# Tuning a nanobody against HPr, side chain by side chain

The target was the phosphocarrier protein HPr from Gammaproteobacteria: MPEQNIEIINRLGLHARAAAKFSTTASQFSCKISVICHGKVVNGKSIMGLMMLAAARGTEIRIATEGADENEAMTALRELIENRFGEPE

The starting nanobody, numbered sequentially along its chain: EVQLLESGGGLVQPGGSLRLSCAASGRISGFDEMAWFRQAPGKERELVSEILPGGGTNYADSVKGRFTISRDNSKNTLYLQMNSLKPEDTAVYYCNAVRQGRGDVYQYWGQGTLVTVSS

Backbone model:
């Protein structure tokens, strides 16, 4: 069950469109995906849950994946965040 | 303009049941995600249950096995069947919906319906 701490680096943070891209990416995988931030745990496939974390640029989130495709899911989500959710800044 | 209206709240004894409904109105063909949240006096609003974009469901640990979320897409209506109610379930229950369109995300909240579980 991989767990990684990953810093939010895009300017607007985990805002509505970024949360939607996170959810879409996470939904490609069958494993359980949890996102932990500020003492809250949300389902990584839930757009509303992700938005409620209020993770701004510079915030560290913890991602946990558990299931058959857990490693592939972690890699995909880390790459999405590192690519600033596809945002120019 | 989309509006969400909850109904079905009330006073019930411990062990009882209630069924909440959330009716959506306005010019909209559906939602990508719907959820029930609740807020007890003096506490933060918390997720109770949700239906994810892919149709899967999720429940808070405190309600698993007792509450059942469902939706009727033909009526744009969300339901929460609450069984085996406990005093700690006392809260205002809020309907929440999310829709994606044209690269944007739209979020909607209802006004809430009060559930009181008390002897």
């Amino acid at each position: 069950m991989p767990e990684q701490n990953i810093e939010i680096i895009n300017r607007l943070g985990l805002h509505a469109r970024a949360a939607a891209k996170f959810s879409t990416t996470a939904s490609q995988f069958s494993c359980k995906i949890s996102v932990i931030c500020h003492g809250k745990v949300v389902n990584g496939k839930s757009i509303m849950g992700l938005m409620m974390l209020a993770a701004a640029r510079g915030t560290e989130i913890r991602i946990a994946t558990e299931g058959a495709d857990e490693n592939e899911a972690m890699t995909a989500l880390r790459e999405l965040i590192e690519n600033r959710f596809g945002e120019p800044e | 303009e989309v509006q969400l209206l909850e109904s079905g709240g009330g006073l019930v004894q411990p062990g009882g049941s209630l069924r909440l409904s959330c009716a959506a109105s306005g010019r909209i063909s559906g939602f990508d995600e719907m959820a029930w949240f609740r807020q007890a006096p003096g506490k933060e609003r918390e997720l109770v249950s949700e239906i994810l974009p892919g149709g899967g469901t999720n429940y808070a640990d405190s309600v698993k096995g007792r509450f059942t979320i469902s939706r009727d897409n033909s009526k744009n209506t969300l339901y929460l069947q609450m069984n085996s109610l406990k005093p700690e379930d006392t809260a205002v229950y809020y309907c929440n919906a999310v829709r994606q369109g044209r690269g944007d995300v739209y979020q909607y909240w209802g006004q809430g319906t009060l559930v009181t579980v008390s002897s």

All the structures and binding effects described here come from computation, not from measurement.

## 1. V105T

The replacement V105T, in the nanobody's CDR3, was expected to hurt binding badly. V105 had rested against A16 on a target helix, and the mutant could not be placed reliably on HPr. Threonine has nearly valine's shape but trades a methyl for a hydroxyl, which suggests that this spot tolerates polarity poorly.

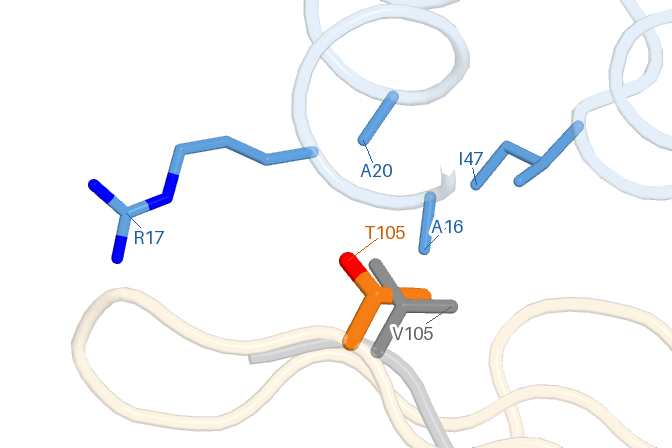
V105T near target A16, R17, A20 and I47, with the old side chain gray, the new one orange and the target's residues blue. Only one of the repeated predictions is pictured each time, with dashes for its possible hydrogen bonds; the text follows the consensus of the predictions, so the two can differ.

## 2. E33I, N96M and Q100V

With E33I in CDR1 and N96M and Q100V in CDR3, the modelled interface deteriorated sharply. No dependable binding arrangement emerged. The binder's E33 had hydrogen-bonded to target S46 and the backbone of I47, while N96 and Q100 had touched target M48 and I47, respectively. Isoleucine's side chain cannot make those hydrogen bonds, a plausible but untested cause.

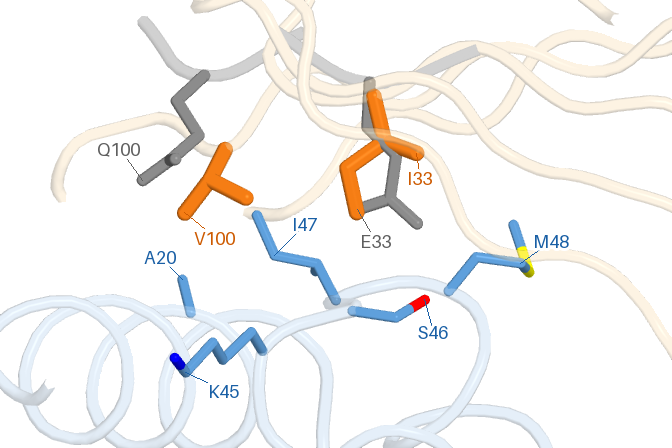
E33I and Q100V, overlaid on the earlier design's pose, near target S46, I47 and M48.

## 3. V105S and Q107W

Pairing V105S with Q107W in CDR3 was computed to be highly unfavorable. The original side chains had met target A16 and M48, but the mutant's position was uncertain. Serine put a hydroxyl at 105 again, and the bulky tryptophan may have added crowding.

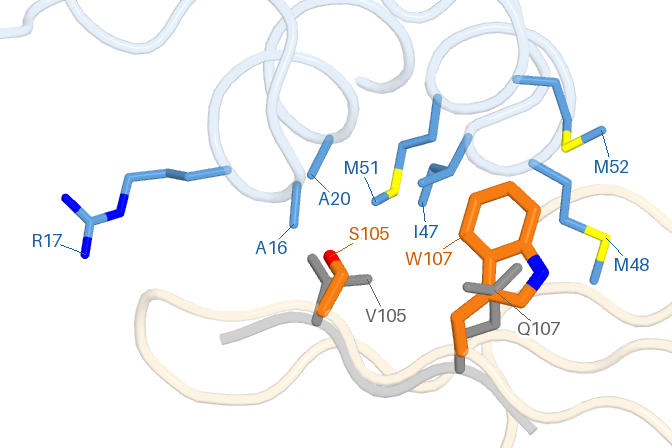
V105S and Q107W beside target A16, M48 and M51.

## 4. E50I, L52A and N96P

E50I and L52A in CDR2, together with N96P, were expected to hurt. The binder's E50 had hydrogen-bonded to S46 in a target loop, with L52 lying against the same serine. I50 only grazed it, and A52 had no lasting contact. P96 still met target M48, as A35 now did, but Q107 and W109 lost it. Both sites appear to have been disturbed.

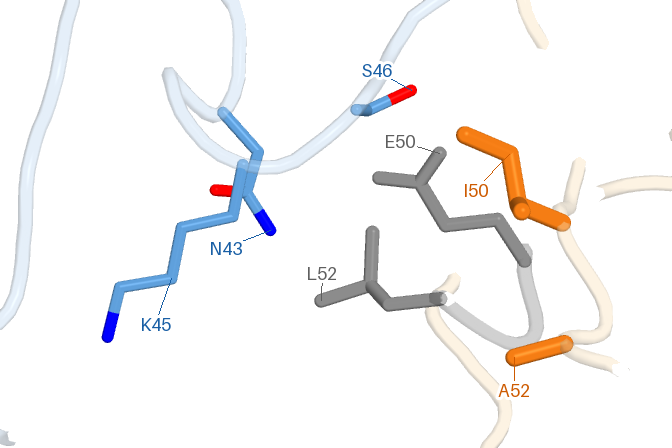
E50I and L52A next to target N43, K45 and S46.

## 5. G103L

G103L in CDR3 was computed to be unfavorable. The glycine had only brushed target R17. L103 hydrogen-bonded to that arginine through its backbone, but the binder's D104 lost its salt bridge to it. Removing a flexible glycine may have reshaped the loop without giving leucine anything to pack against.

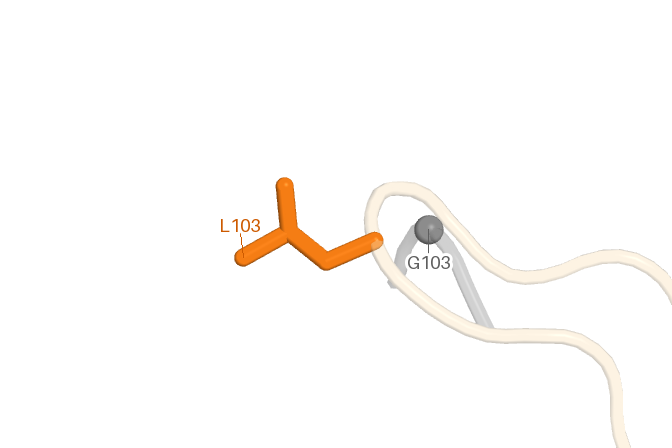
G103L, with no target residue close enough to be drawn.

## 6. N58D

The modelled interface improved with N58D in CDR2. Where asparagine had made only glancing contact with N43 on a target strand, aspartate formed a hydrogen bond. A carboxylate is a strong acceptor for an amide NH, which probably explains the gain. This mutant became the running best.

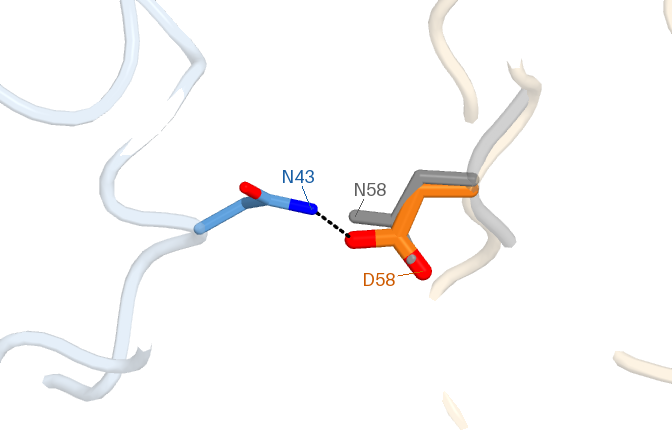
N58D beside target N43.

## 7. Q100L

Q100L was expected to help, and it was carried forward. In the running best, Q100 had lain against target A20 and I47, whereas leucine kept only I47. The binder also lost the hydrogen bond from E33 to target S46 and the contact of N96 with target M48. Those losses don't explain a gain, though leucine may simply suit the greasy I47 better than an amide does.

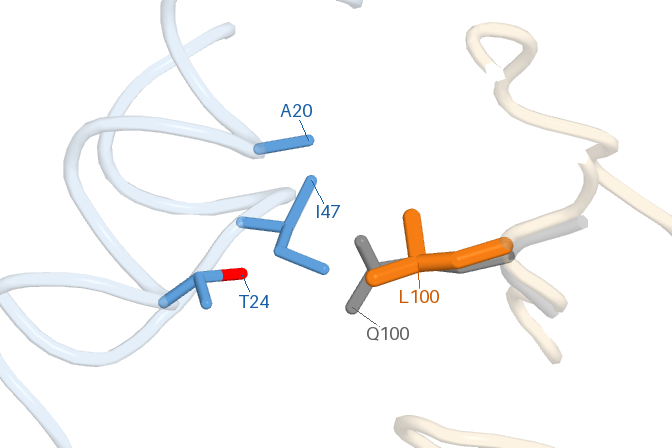
Q100L near target A20, T24 and I47.

## 8. E50L, V98L and D104K

When E50L was combined with the CDR3 replacements V98L and D104K, the modelled interface deteriorated. L50 touched target S46 without the old hydrogen bond, although the binder's E33 regained one. L98 reached target I47 as well as M48, but W109 lost M48. K104 gave up aspartate's faint contact with target R17, perhaps through charge repulsion. No single cause could be isolated.

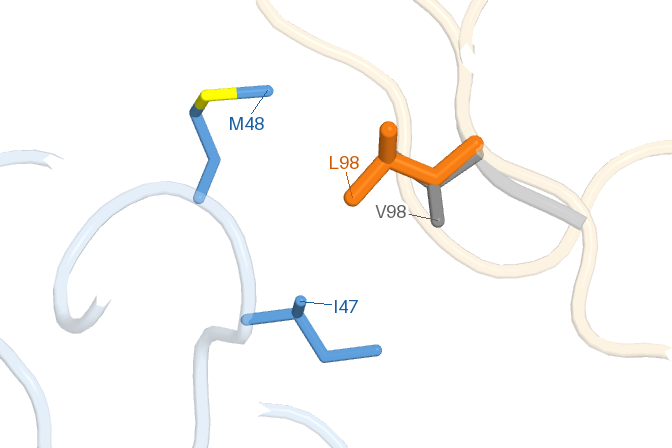
V98L beside target I47 and M48.

## 9. E50T, P53T and V105M

The trio of E50T, P53T in CDR2 and V105M was expected to hurt a great deal. T50 only skimmed target S46 and M48, and T53 lost proline's light contacts. M105 extended to target M51 while keeping A16, but the binder's D58 and L52 both let go of target N43. A weakened CDR2 grip may have outweighed the extra reach.

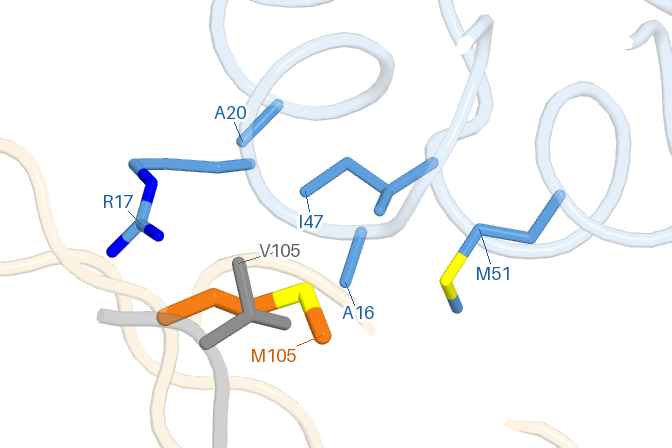
V105M among target A16, R17, I47 and M51.

## 10. E33Q and Q107I

E33Q with Q107I was computed to be favorable, giving a new running best. Q33 hydrogen-bonded to target S46 and kept glutamate's bond to the I47 backbone, though not the one to the M48 backbone. I107 touched target M51 in addition to M48, a natural setting for a hydrocarbon side chain. The binder's N96, V98 and L100 also picked up target M48, I47 and A20, respectively. Either replacement, or both, could have driven this closer fit.

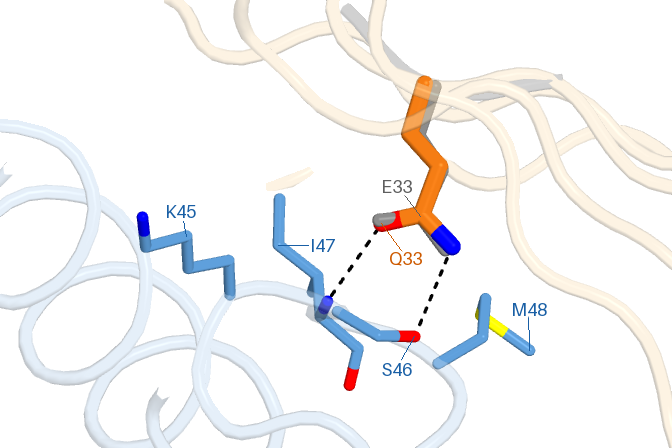
E33Q near target K45, S46, I47 and M48.

## 11. P53A, G56E and D104E

The modelled interface improved with P53A and G56E in CDR2 plus D104E, and all three joined the running best. Glycine 56 had made no stable contact, but glutamate reached target N43 and hydrogen-bonded to it. A53 shed proline's faint contacts, and E104 remained at the fringe of target R17.

The binder's Q33 traded its bond to target S46 for bonds to S23 and the K45 backbone, while L52 shifted from target N43 to K45. The new polar contacts are a likely source of the gain, but the credit cannot be divided among the replacements.

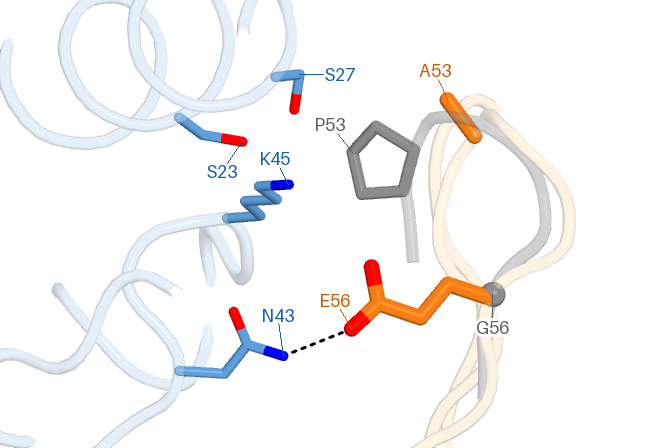
P53A and G56E near target S23, S27, N43 and K45.

## 12. E50Q and L52N

Making E50Q and L52N together was computed to be strongly unfavorable. Q50 still hydrogen-bonded to target S46, but N52 lost leucine's hold on target K45 and S46, and the binder's E56 lost its bond to target N43. Framework residues E44 and R45 gained a salt bridge to target K40 and contact with target M52, respectively. The nanobody may have tilted at CDR2's expense.

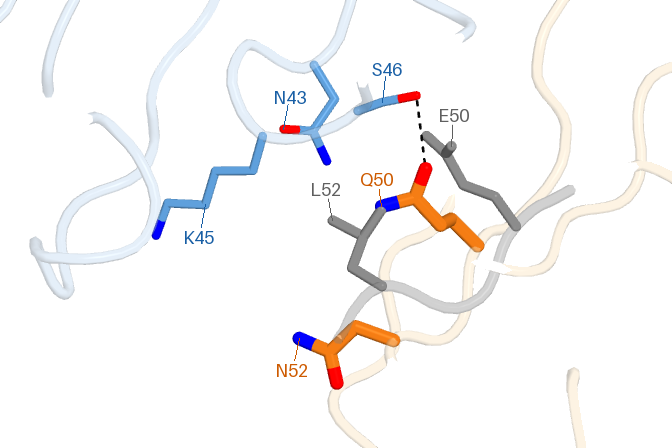
E50Q and L52N beside target N43, K45 and S46.

## 13. L52W, V105L and I107M

Under L52W, V105L and I107M, the modelled interface deteriorated severely. W52 spread over target N43, K45 and S46 and hydrogen-bonded to the K45 backbone, yet the binder's E56 lost N43, possibly displaced by the large ring. L105 swapped target R17 for I47, M107 lost target M51, and V98 lost target I47. Wider contact at one position did not mean a better predicted fit.

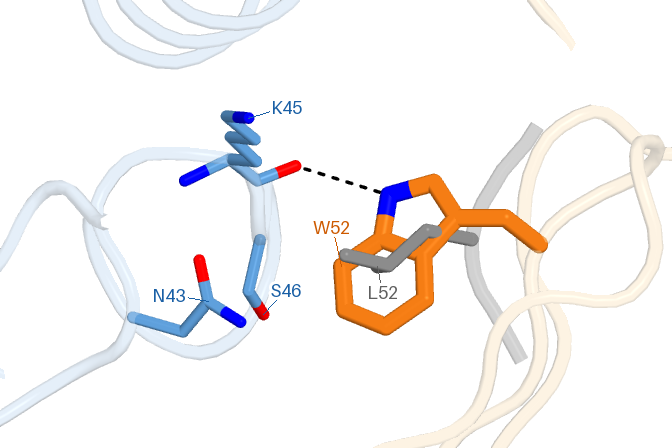
L52W against target N43, K45 and S46.

## 14. V105I and I107M

V105I plus I107M was expected to hurt. I105 added target A20 to valine's contacts with A16 and R17. However, M107 kept only target M51, losing M48, and the binder's V98 slipped off target I47. Extra bulk at 105 or a floppier chain at 107 could have unsettled the hydrophobic packing.

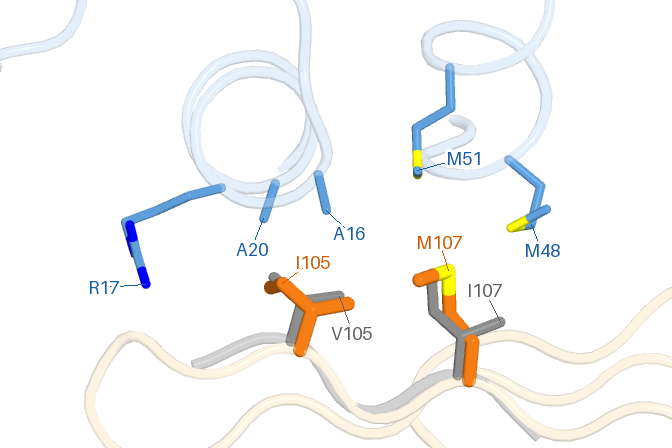
V105I and I107M near target A16, R17, A20, M48 and M51.

## 15. D58L and L100D

This mutant, carrying D58L and L100D, was computed to be unfavorable. L58 touched target N43 but could not hydrogen-bond to it, and the binder's E56 lost its bond there too. D100 left target I47 and only brushed A20 and T24. Each site seems to have received the chemistry better suited to the other.

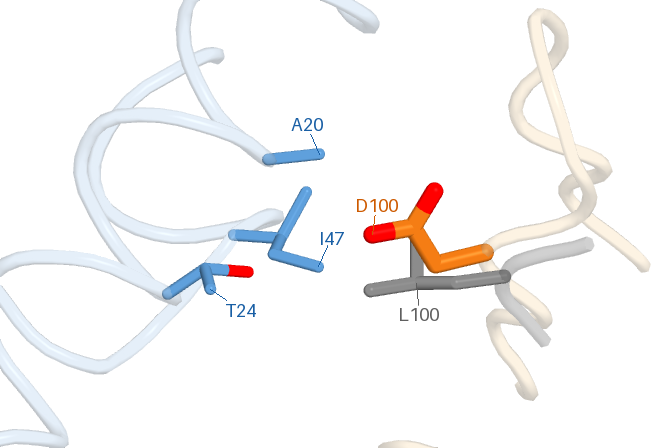
L100D near target A20, T24 and I47.

## 16. E104A

E104A was expected to make little difference, and the running best kept its glutamate. That side chain had only grazed target R17, and alanine made no consistent contact. By this stage, an acid at 104 apparently contributed little.

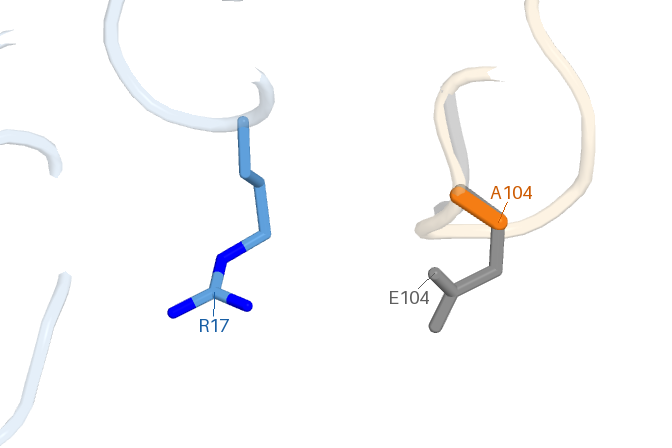
E104A near target R17.

## 17. Q33L, D58L and N96D

The combination of Q33L, D58L and N96D was computed to be very unfavorable, and its placement on HPr was unreliable. Leucine side chains could not reproduce the hydrogen bonds from Q33 to target S23 and the K45 and I47 backbone, or from D58 to target N43. N96D also put a charge where the binder had met nonpolar target M48. Any of these could have been costly.

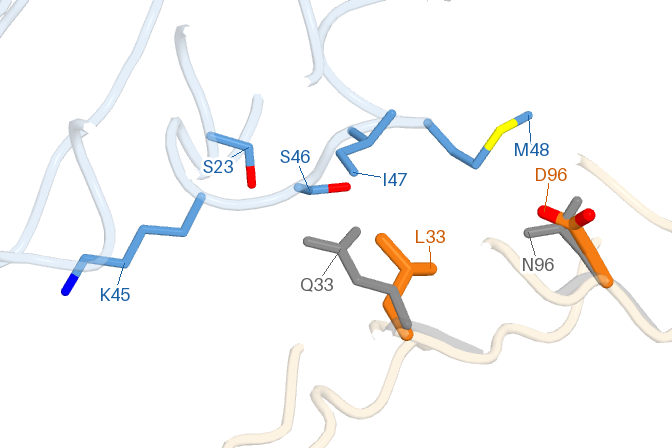
Q33L and N96D, overlaid on the earlier design's pose, near target S23, K45, I47 and M48.

## 18. E50T, N96L and V105Y

E50T, N96L and V105Y were together expected to hurt heavily. No trustworthy complex emerged, so the explanation rests on the old contacts. Threonine may be too short to replace E50's bond to target S46, and tyrosine too large for valine's place by target A16 and R17. The effect of leucine at 96, by target M48, could not be separated.

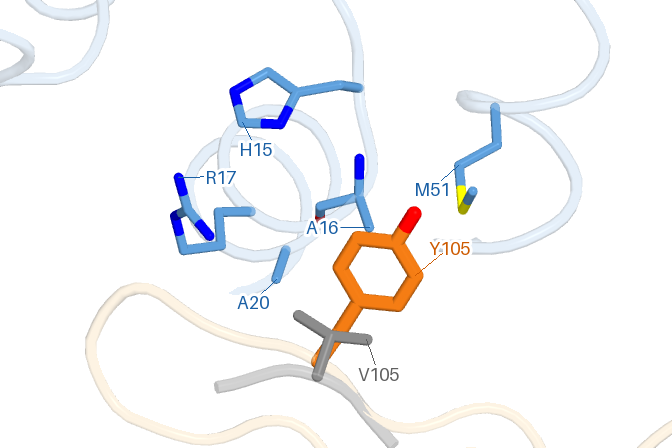
V105Y, overlaid on the earlier design's pose, near target A16, R17 and A20.

## 19. V98I, L100G and V105I

With V98I, L100G and V105I, the modelled interface deteriorated greatly. I98 preserved valine's contacts with target I47 and M48, but G100 had no side chain to cover I47. I105 kept target A16 and exchanged R17 for A20, while the binder's E56 lost target N43. Removing the leucine is a plausible contributor, consistent with the gain from Q100L.

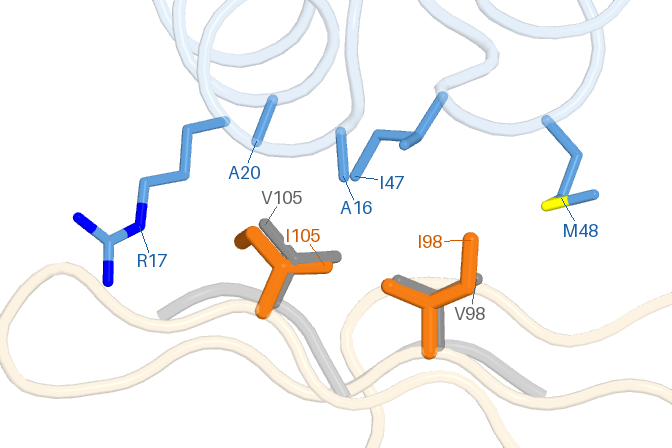
V98I and V105I near target A16, A20, I47 and M48.

## The best design and what HPr wants

The overall best was mutant 11, predicted to bind far better than the start, with a confidently modelled interface. It carried E33Q, P53A, G56E, N58D, Q100L, D104E and Q107I.

Its sequence: EVQLLESGGGLVQPGGSLRLSCAASGRISGFDQMAWFRQAPGKERELVSEILAGGETDYADSVKGRFTISRDNSKNTLYLQMNSLKPEDTAVYYCNAVRLGRGEVYIYWGQGTLVTVSS

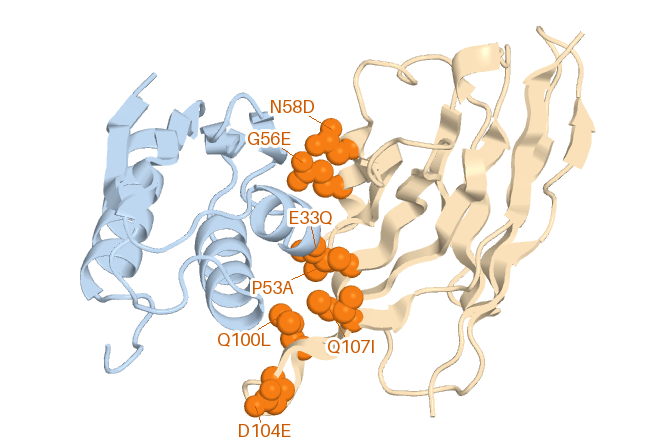
The whole final complex, with the target pale blue, the binder pale orange and the side chains that differ from the start as orange spheres.

The predictions favor nonpolar cover for the target's helical patch of I47, M48, M51 and M52. The binder's V98, L100 and I107 supplied it, backed by N96 and the framework's F37 and W109. Beside target A16 and R17, they favor a compact valine at 105. Threonine alone was very costly, and every mutant with another residue there also fared worse, although those carried additional replacements.

Along the target's N43 to S46 stretch, the predictions favor hydrogen-bonding partners: acids at binder positions 56 and 58 for N43, glutamate at 50 for S46, and glutamine at 33 for S23 and the K45 and I47 backbone. Leucine at 52 suited the surface of K45 and S46. Of these choices, only D58 was tested alone.

The predictions argue against greasy replacements for those polar anchors, against aspartate or glycine at 100, and against leucine in place of G103. Position 104 tolerated alanine. Larger side chains deserve caution, because the contacts they added often came with losses elsewhere.